User: The target is the regulatory protein RecX from an Actinomycetota bacterium, possibly just one domain of it.

Target sequence: MTGADDQRSDPREVGRLIALRQLEVKPRTEGELYDTLCERGIPAEVAQGIIERFVEVGLLDDRMYARMWVESRIRSRGLGLSTLRQELRAHKIPDDIIAEALSEIDADDSRQAAVAAVRGRVARCDLPLSLRDQRRLLGFLMRRGHGYEAARTILDAAVEQVAEGVSS

Starting minibinder, 74 residues: MSEEKILKKSNITKEEFDILAKIQASMLVMLMKANTDMSPEEEAEAYEALYQALKELFLARLAEASADDDDDDD

Backbone model:
Amino acid sequence: MTGADDQRSDPREVGRLIALRQLEVKPRTEGELYDTLCERGIPAEVAQGIIERFVEVGLLDDRMYARMWVESRIRSRGLGLSTLRQELRAHKIPDDIIAEALSEIDADDSRQAAVAAVRGRVARCDLPLSLRDQRRLLGFLMRRGHGYEAARTILDAAVEQVAEGVSS
Amino acid sequence: MSEEKILKKSNITKEEFDILAKIQASMLVMLMKANTDMSPEEEAEAYEALYQALKELFLARLAEASADDDDDDD
């Protein structure tokens, strides 16, 4: 039957193949890959050895993953710090590496990306913004991870840009 | 020096090397998508081009490192 050769299967080779196939799909973090290996029945000590080898050769790099994630999500979605932190934790990156990646964010670049993310919504409003529209747009920014003061600054900048575009 | 010799000297398997290049290509495409709307076809083309270019770049870097260890005689 199919189990006759299982005792001769090397769990290091099986786990290595699983890990390489996972990485062929997309980049992974150390925590994500470790959990996958354990869920697939690879012994913990073997999984740890695979992770250590993959870090050594550069197949896993949580710091690089965190930096690339932050840059991509800021540029594409204009996310604030609290949402970025939550997303990186969901990818099982340690808090100290998360804090490091967030500390590297250029505040002006982050603000400009967030302004771009909300500008279209502002453009669909009558100006000056009603109190209802201000509350709604601030809520949108805060749900994307911006604190209230940052969200206020971002919204004011977006309103200024839209108002200038209409005047011109 | 052949790709096989470079990889062996660097203690990296062919499979590990190919996947490393794929990972880097995927991350670069992710950044491109963050800045530009891309169709699935454009993503696939960018991924393949980056993957091939990164393999060439990584091999050149490994070959330079192997040349620095050029006291292998006999």
């Amino acid at each position: 039957m199919t189990g006759a050769d299982d005792q001769r299967s090397d769990p290091r080779e099986v786990g290595r193949l699983i890990a390489l196939r996972q990485l062929e799909v997309k980049p992974r973090t150390e925590g994500e890959l470790y959990d996958t290996l354990c869920e697939r029945g690879i012994p913990a000590e073997v999984a740890q050895g695979i992770i250590e080898r993959f870090v050594e050769v550069g197949l896993l790099d949580d710091r690089m993953y965190a930096r690339m994630w932050v840059e991509s999500r800021i540029r594409s979605r204009g996310l604030g710090l609290s949402t970025l932190r939550q997303e990186l934790r969901a990818h099982k990156i340690p808090d100290d590496i998360i804090a490091e990646a967030l500390s590297e964010i250029d505040a002006d670049d982050s603000r400009q990306a967030a302004v771009a993310a909300v500008r279209g919504r502002v453009a669909r409003c009558d100006l000056p913004l009603s109190l209802r529209d201000q509350r709604r747009l601030l809520g949108f920014l805060m749900r994307r991870g911006h604190g209230y003061e940052a969200a206020r600054t971002i919204l004011d900048a977006a309103v200024e840009q839209v108002a200038e575009g209409v005047s011109s | 020096m052949s790709e096989e010799k470079i990889l062996k000297k660097s203690n990296i398997t062919k499979e590990e090397f190919d996947i490393l290049a794929k990972i880097q290509a995927s991350m670069l495409v992710m950044l491109m998508k963050a800045n530009t709307d891309m169709s699935p076809e454009e993503e696939a083309e960018a991924y393949e081009a980056l993957y091939q270019a990164l393999k060439e770049l990584f091999l050149a870097r490994l070959a330079e490192a192997s040349a620095d260890d050029d006291d292998d005689d006999d």

What is the site like?

Expert: It is mostly helical. Target L20, L23, P27, L59, M64, Y65 and M68 offer a nonpolar surface, bordered by charged R16, E24, R53, E71 and R75. The binder meets it mainly with its second helix. All structures and binding outcomes here are computed, not measured. Each round is compared with the template, the best design so far.

User: What does E15P+I19D+Q24K do?

Expert: It ranks far worse, with no reliable pose. In the template, binder E15 pairs with target R21, I19 rests on target L20, L23, E24 and L59, and Q24 touches target M64. Proline could distort the helix and aspartate could bury a charge, but their effects can't be separated.

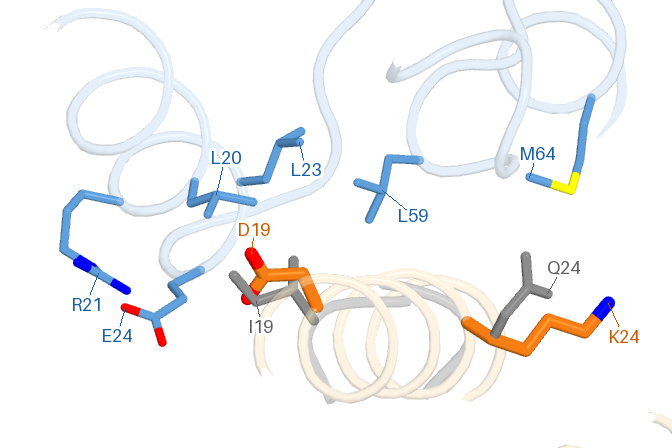
I19D and Q24K, laid onto the earlier pose near target L20, L23, L59 and M64, with old side chains gray, new ones orange and target residues blue. Only one of the repeated predictions is pictured each time, with dashes for its possible hydrogen bonds; the text goes by what most predictions agree on, which may be fewer bonds.

User: And E16W+I23T+L31V?

Expert: The modelled interaction gets much weaker, and the placement is uncertain. The mutations remove binder E16's salt bridge to target R53, make position 23 more polar against target L23, P27 and L59, and shorten position 31 beside target M68. Any could contribute.

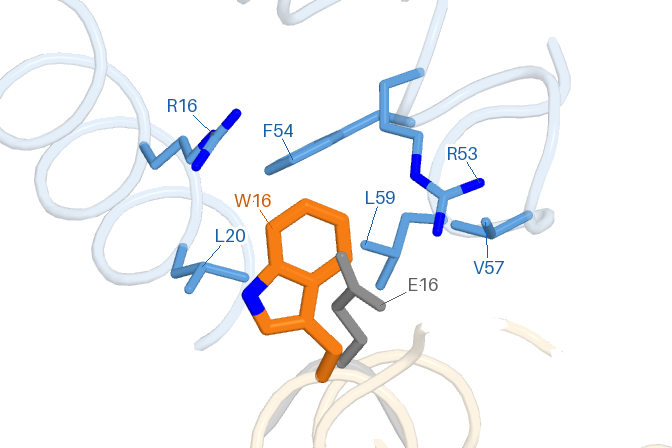
E16W near target R16, R53 and L59.

User: What about E16K alone?

Expert: It is predicted to bind far more weakly, again without a dependable pose. Lysine puts a positive charge where glutamate pairs with target R53. Together with the tryptophan variant, this suggests the acid matters.

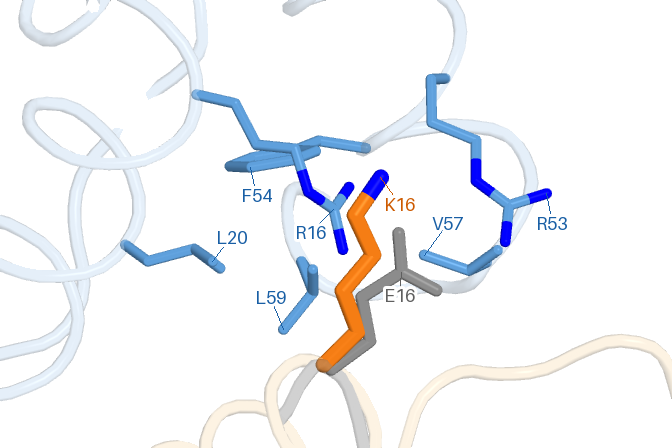
E16K, laid onto the earlier pose near target R16 and R53.

User: How does L62Y fare?

Expert: It ranks better and becomes the template. Neither side chain at this position in the binder's third helix steadily touches the target, so contacts don't explain the gain.

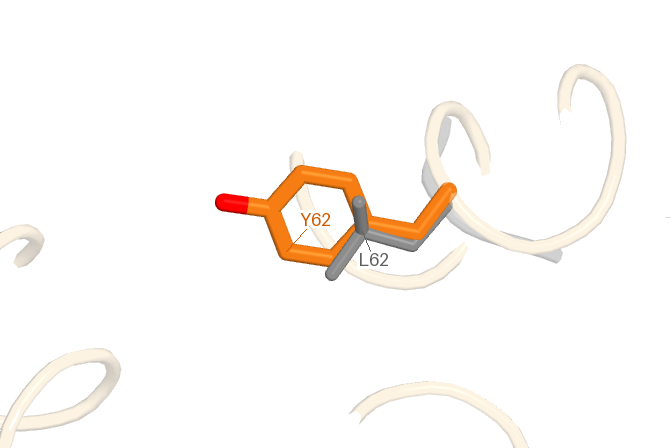
L62Y, with no target residue close enough to draw.

User: What happens with L20I+S66D?

Expert: The modelled interface deteriorates sharply. Binder I20 keeps leucine's contact with target G58 and adds L59, while position 66 stays off the interface. These contacts leave the drop unexplained.

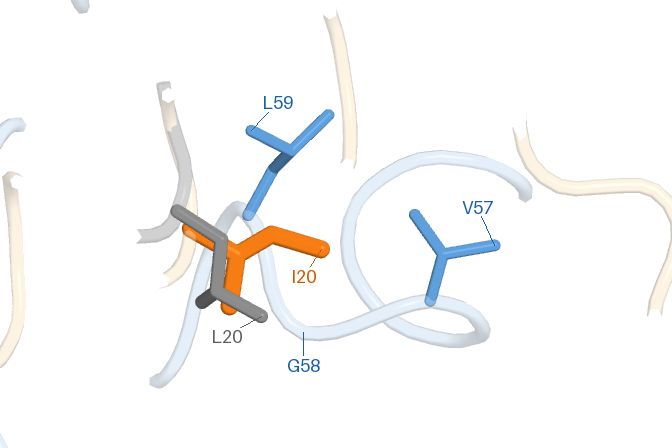
L20I beside target V57, G58 and L59.

User: And N11Y+L20N?

Expert: This pair ranks far worse. Binder loop position 11 keeps its backbone hydrogen bond to target R53. Position 20 trades packing on target G58 for a hydrogen bond to the target's V57 backbone, so a new bond doesn't guarantee a gain.

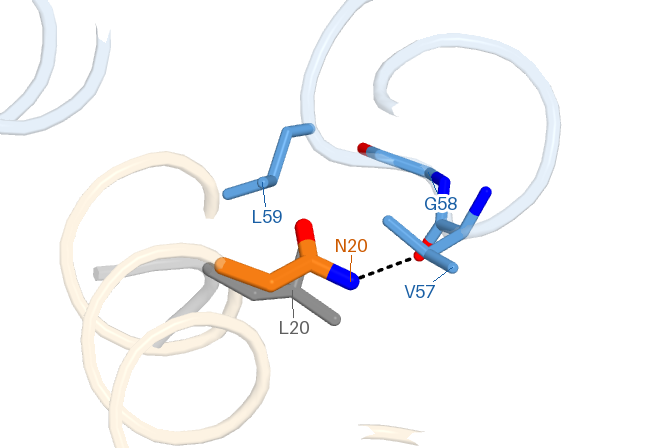
L20N beside target V57, G58 and L59.

User: What comes of I19A+L20I+L31F?

Expert: Much weaker binding is predicted, and no trustworthy pose emerges. Alanine may cover too little of target L20, L23 and L59, while phenylalanine may crowd the spot binder L31 fills against target M68, E71 and S72. L20I could also contribute.

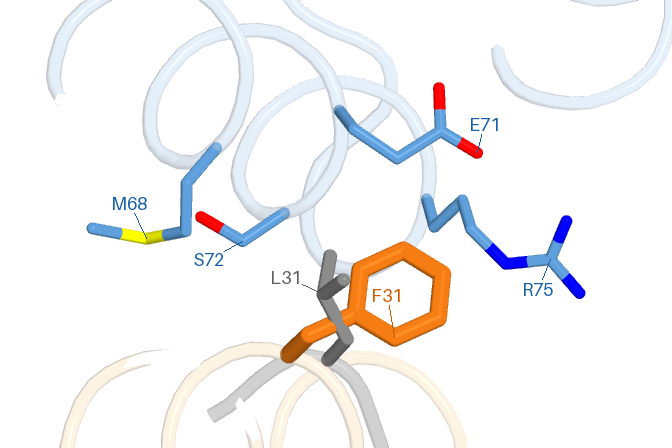
L31F near target M68, E71, S72 and R75.

User: How about Q24V+A34D?

Expert: The modelled interaction weakens greatly. Binder D34 hydrogen-bonds to target S72, where alanine simply packs, but V24 loses target M64. Binder S26, M30 and L31 also shed contacts, hinting that the helix sits less snugly.

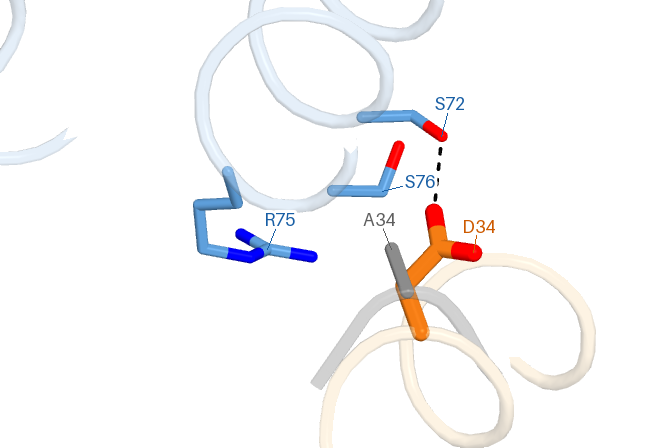
A34D near target S72, R75 and S76.

User: What does K14P+M27F+M30E do?

Expert: It ranks worse. Binder F27 keeps methionine's partners, target P27, M64, Y65 and M68, but E30 only grazes target M68 and S72, and binder Q24 loses target M64. Glutamate probably suits this largely nonpolar spot poorly, though proline at 14, away from the target, might also strain the helix.

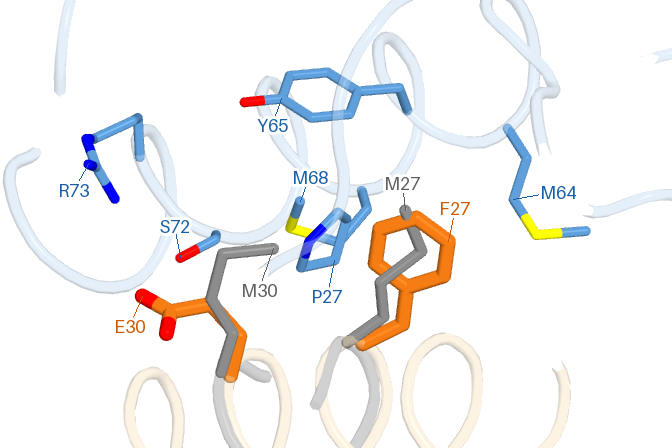
M27F and M30E near target P27, M64, Y65, M68 and S72.

User: And E15L+K22S+M27L?

Expert: Predicted binding is far weaker, with the pose left uncertain. The template's salt bridges from binder E15 to target R16 and binder K22 to target E24 can no longer form. Branched leucine may also fit position 27 less well than flexible methionine.

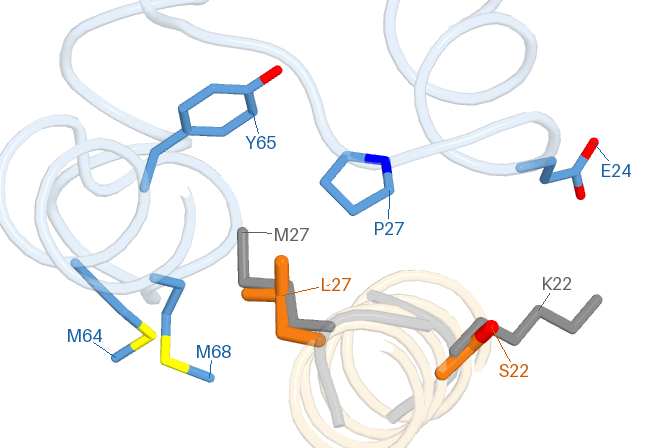
M27L and K22S near target E24, P27, M64 and M68.

User: What about E15R+S26D?

Expert: The modelled interface deteriorates badly. Binder position 15 switches its salt bridge from target R16 to target E24, and binder K22 loses that partner, perhaps through competition. Binder D26 gives up serine's contact with target P27, and binder T13's hydrogen bond to target R16 disappears.

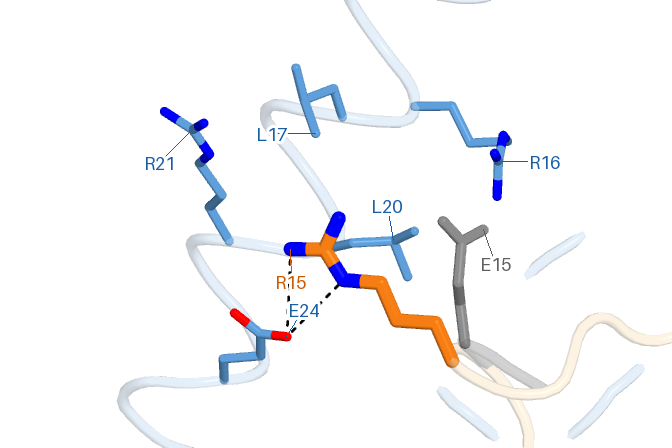
E15R near target R16, L20, R21 and E24.

User: How does L20N+Q24N+L31K fare?

Expert: It ranks far worse and has no reliable placement. The template's side chains here rest against target G58, M64 and M68, respectively. Making that face more polar plausibly costs packing, but no single mutation can be blamed.

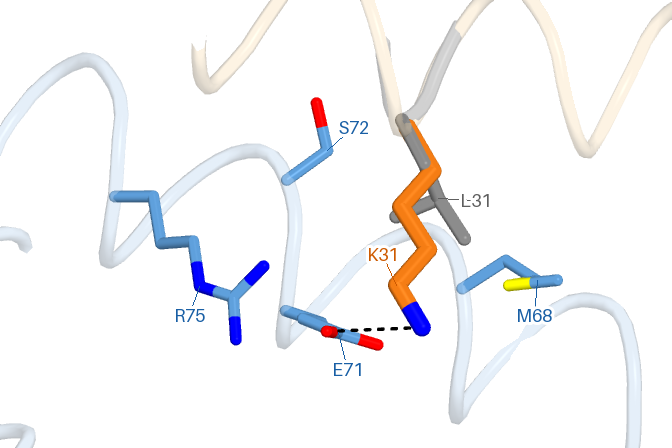
L31K near target M68, E71, S72 and R75.

User: What happens with L20K+I23V+S26H?

Expert: The modelled interaction gets stronger, and all three carry forward. Binder S26 only touches target P27, whereas H26 lies against target V25, K26 and P27 and hydrogen-bonds to the target's E24 and V25 backbone. Binder K20 still touches target G58, and V23 keeps target L23 and P27 but loses L59. Histidine's reach is a plausible cause, though it isn't tested alone.

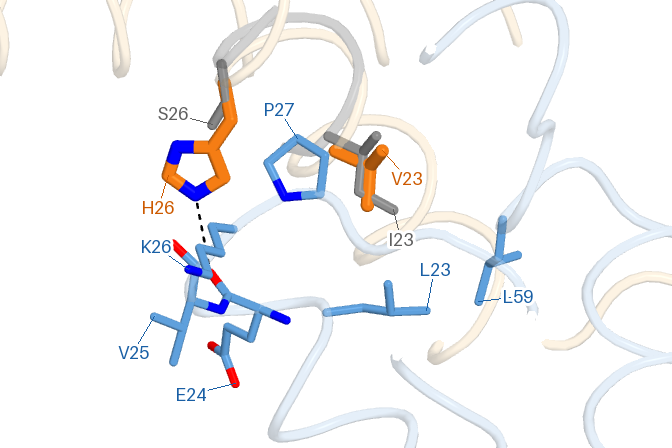
I23V and S26H near target L23, E24, V25, K26 and P27.

User: And I19V+M30I?

Expert: The pair is predicted to bind more tightly and joins the template. Binder V19 retains isoleucine's contacts with target L20, L23, E24 and L59. Position 30 shifts from target M68 and W69 to P27 and M68. Both stay nonpolar and may simply fit more closely.

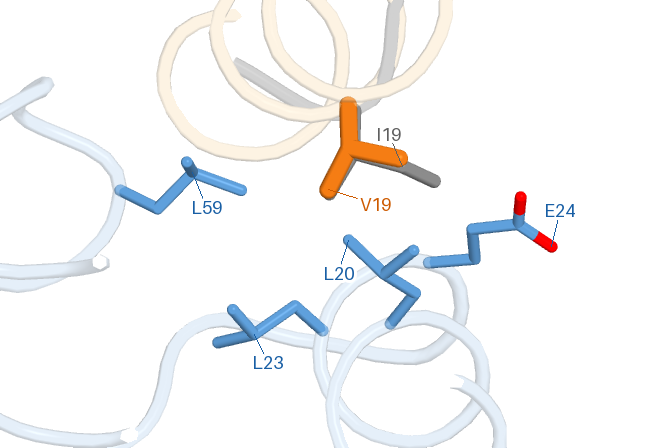
I19V against target L20, L23, E24 and L59.

User: What does E56A+D70E do?

Expert: The ranking is essentially unchanged, so the template stays. Neither binder position, in the third helix and the tail, has a lasting target contact before or after.

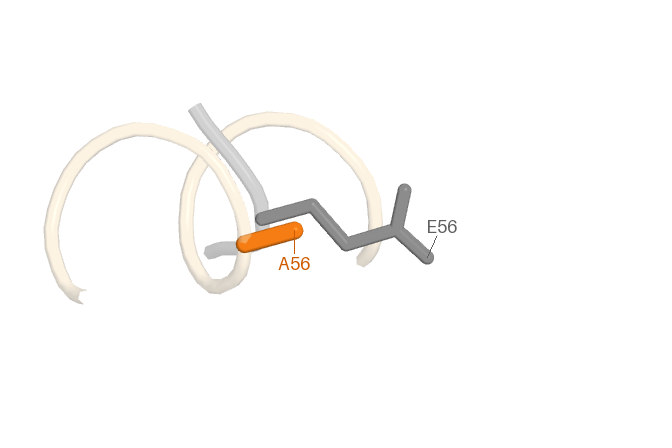
E56A, with no target residue close enough to draw.

User: How about M27K+I30E?

Expert: The modelled interaction becomes far weaker. Binder K27 keeps target P27 and M68 but loses M64 and Y65. Binder E30 leaves target P27 and M68 and just brushes S72. Charges seem ill suited to this nonpolar patch, in line with the earlier glutamate at 30.

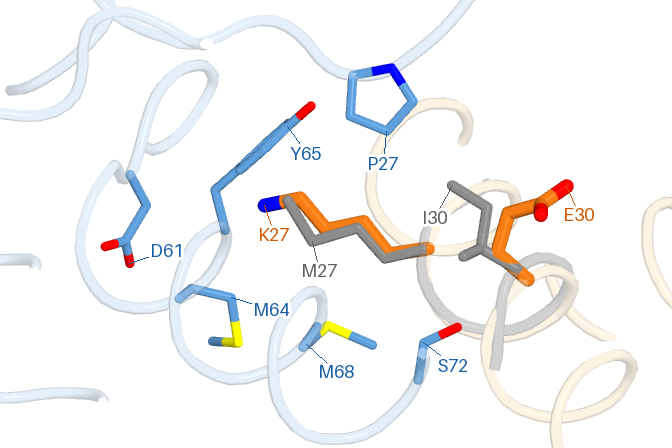
M27K and I30E near target P27, M64, Y65, M68 and S72.

User: And N35R+D74Q?

Expert: It ranks about the same and isn't kept. Binder R35 still touches target R75 and gains a salt bridge to target E71, but repulsion from R75 may cancel the benefit. Binder position 74 stays clear of the target.

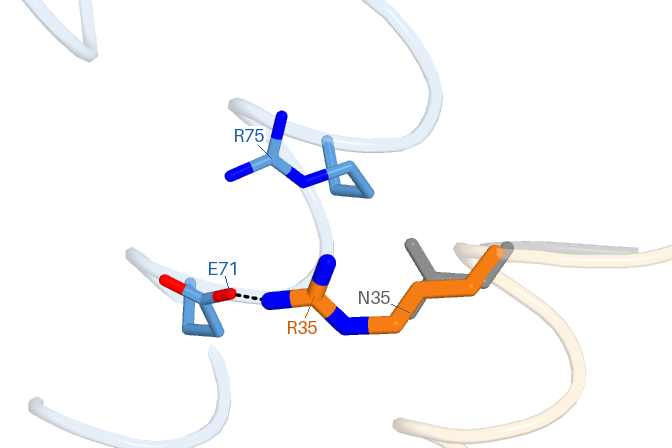
N35R near target E71 and R75.

User: Which design is best overall?

Expert: The one carrying I19V+L20K+I23V+S26H+M30I+L62Y, which ranks far better than the start and has a confidently predicted interface.

Its sequence: MSEEKILKKSNITKEEFDVKAKVQAHMLVILMKANTDMSPEEEAEAYEALYQALKELFLARYAEASADDDDDDD

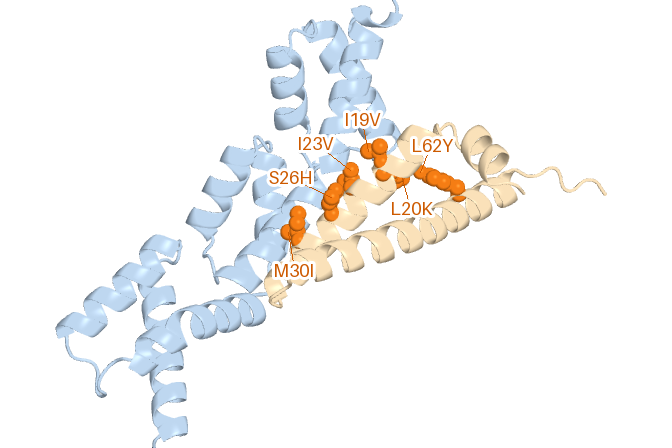
The final complex, with the target pale blue, the binder pale orange and side chains that differ from the start as orange spheres.

User: So what does this target want from a binder?

Expert: The predictions favor a helix with a nonpolar face: binder V19 and V23 on the patch around target L23, and M27, I30 and L31 around target M68. At the edges, they favor acids at binder 15 and 16 facing target R16 and R53, and lysine at binder 22 facing target E24. The best design also has binder H26 bonding to the target's E24 and V25 backbone, and binder K20 to its V57 backbone. Tyrosine at binder 62 is favored for reasons the contacts don't reveal.

The predictions argue against a positive charge at binder 16 and, less directly because those mutations come in groups, against charges at binder 19, 27, 30 or 31 and against removing the flanking salt bridges.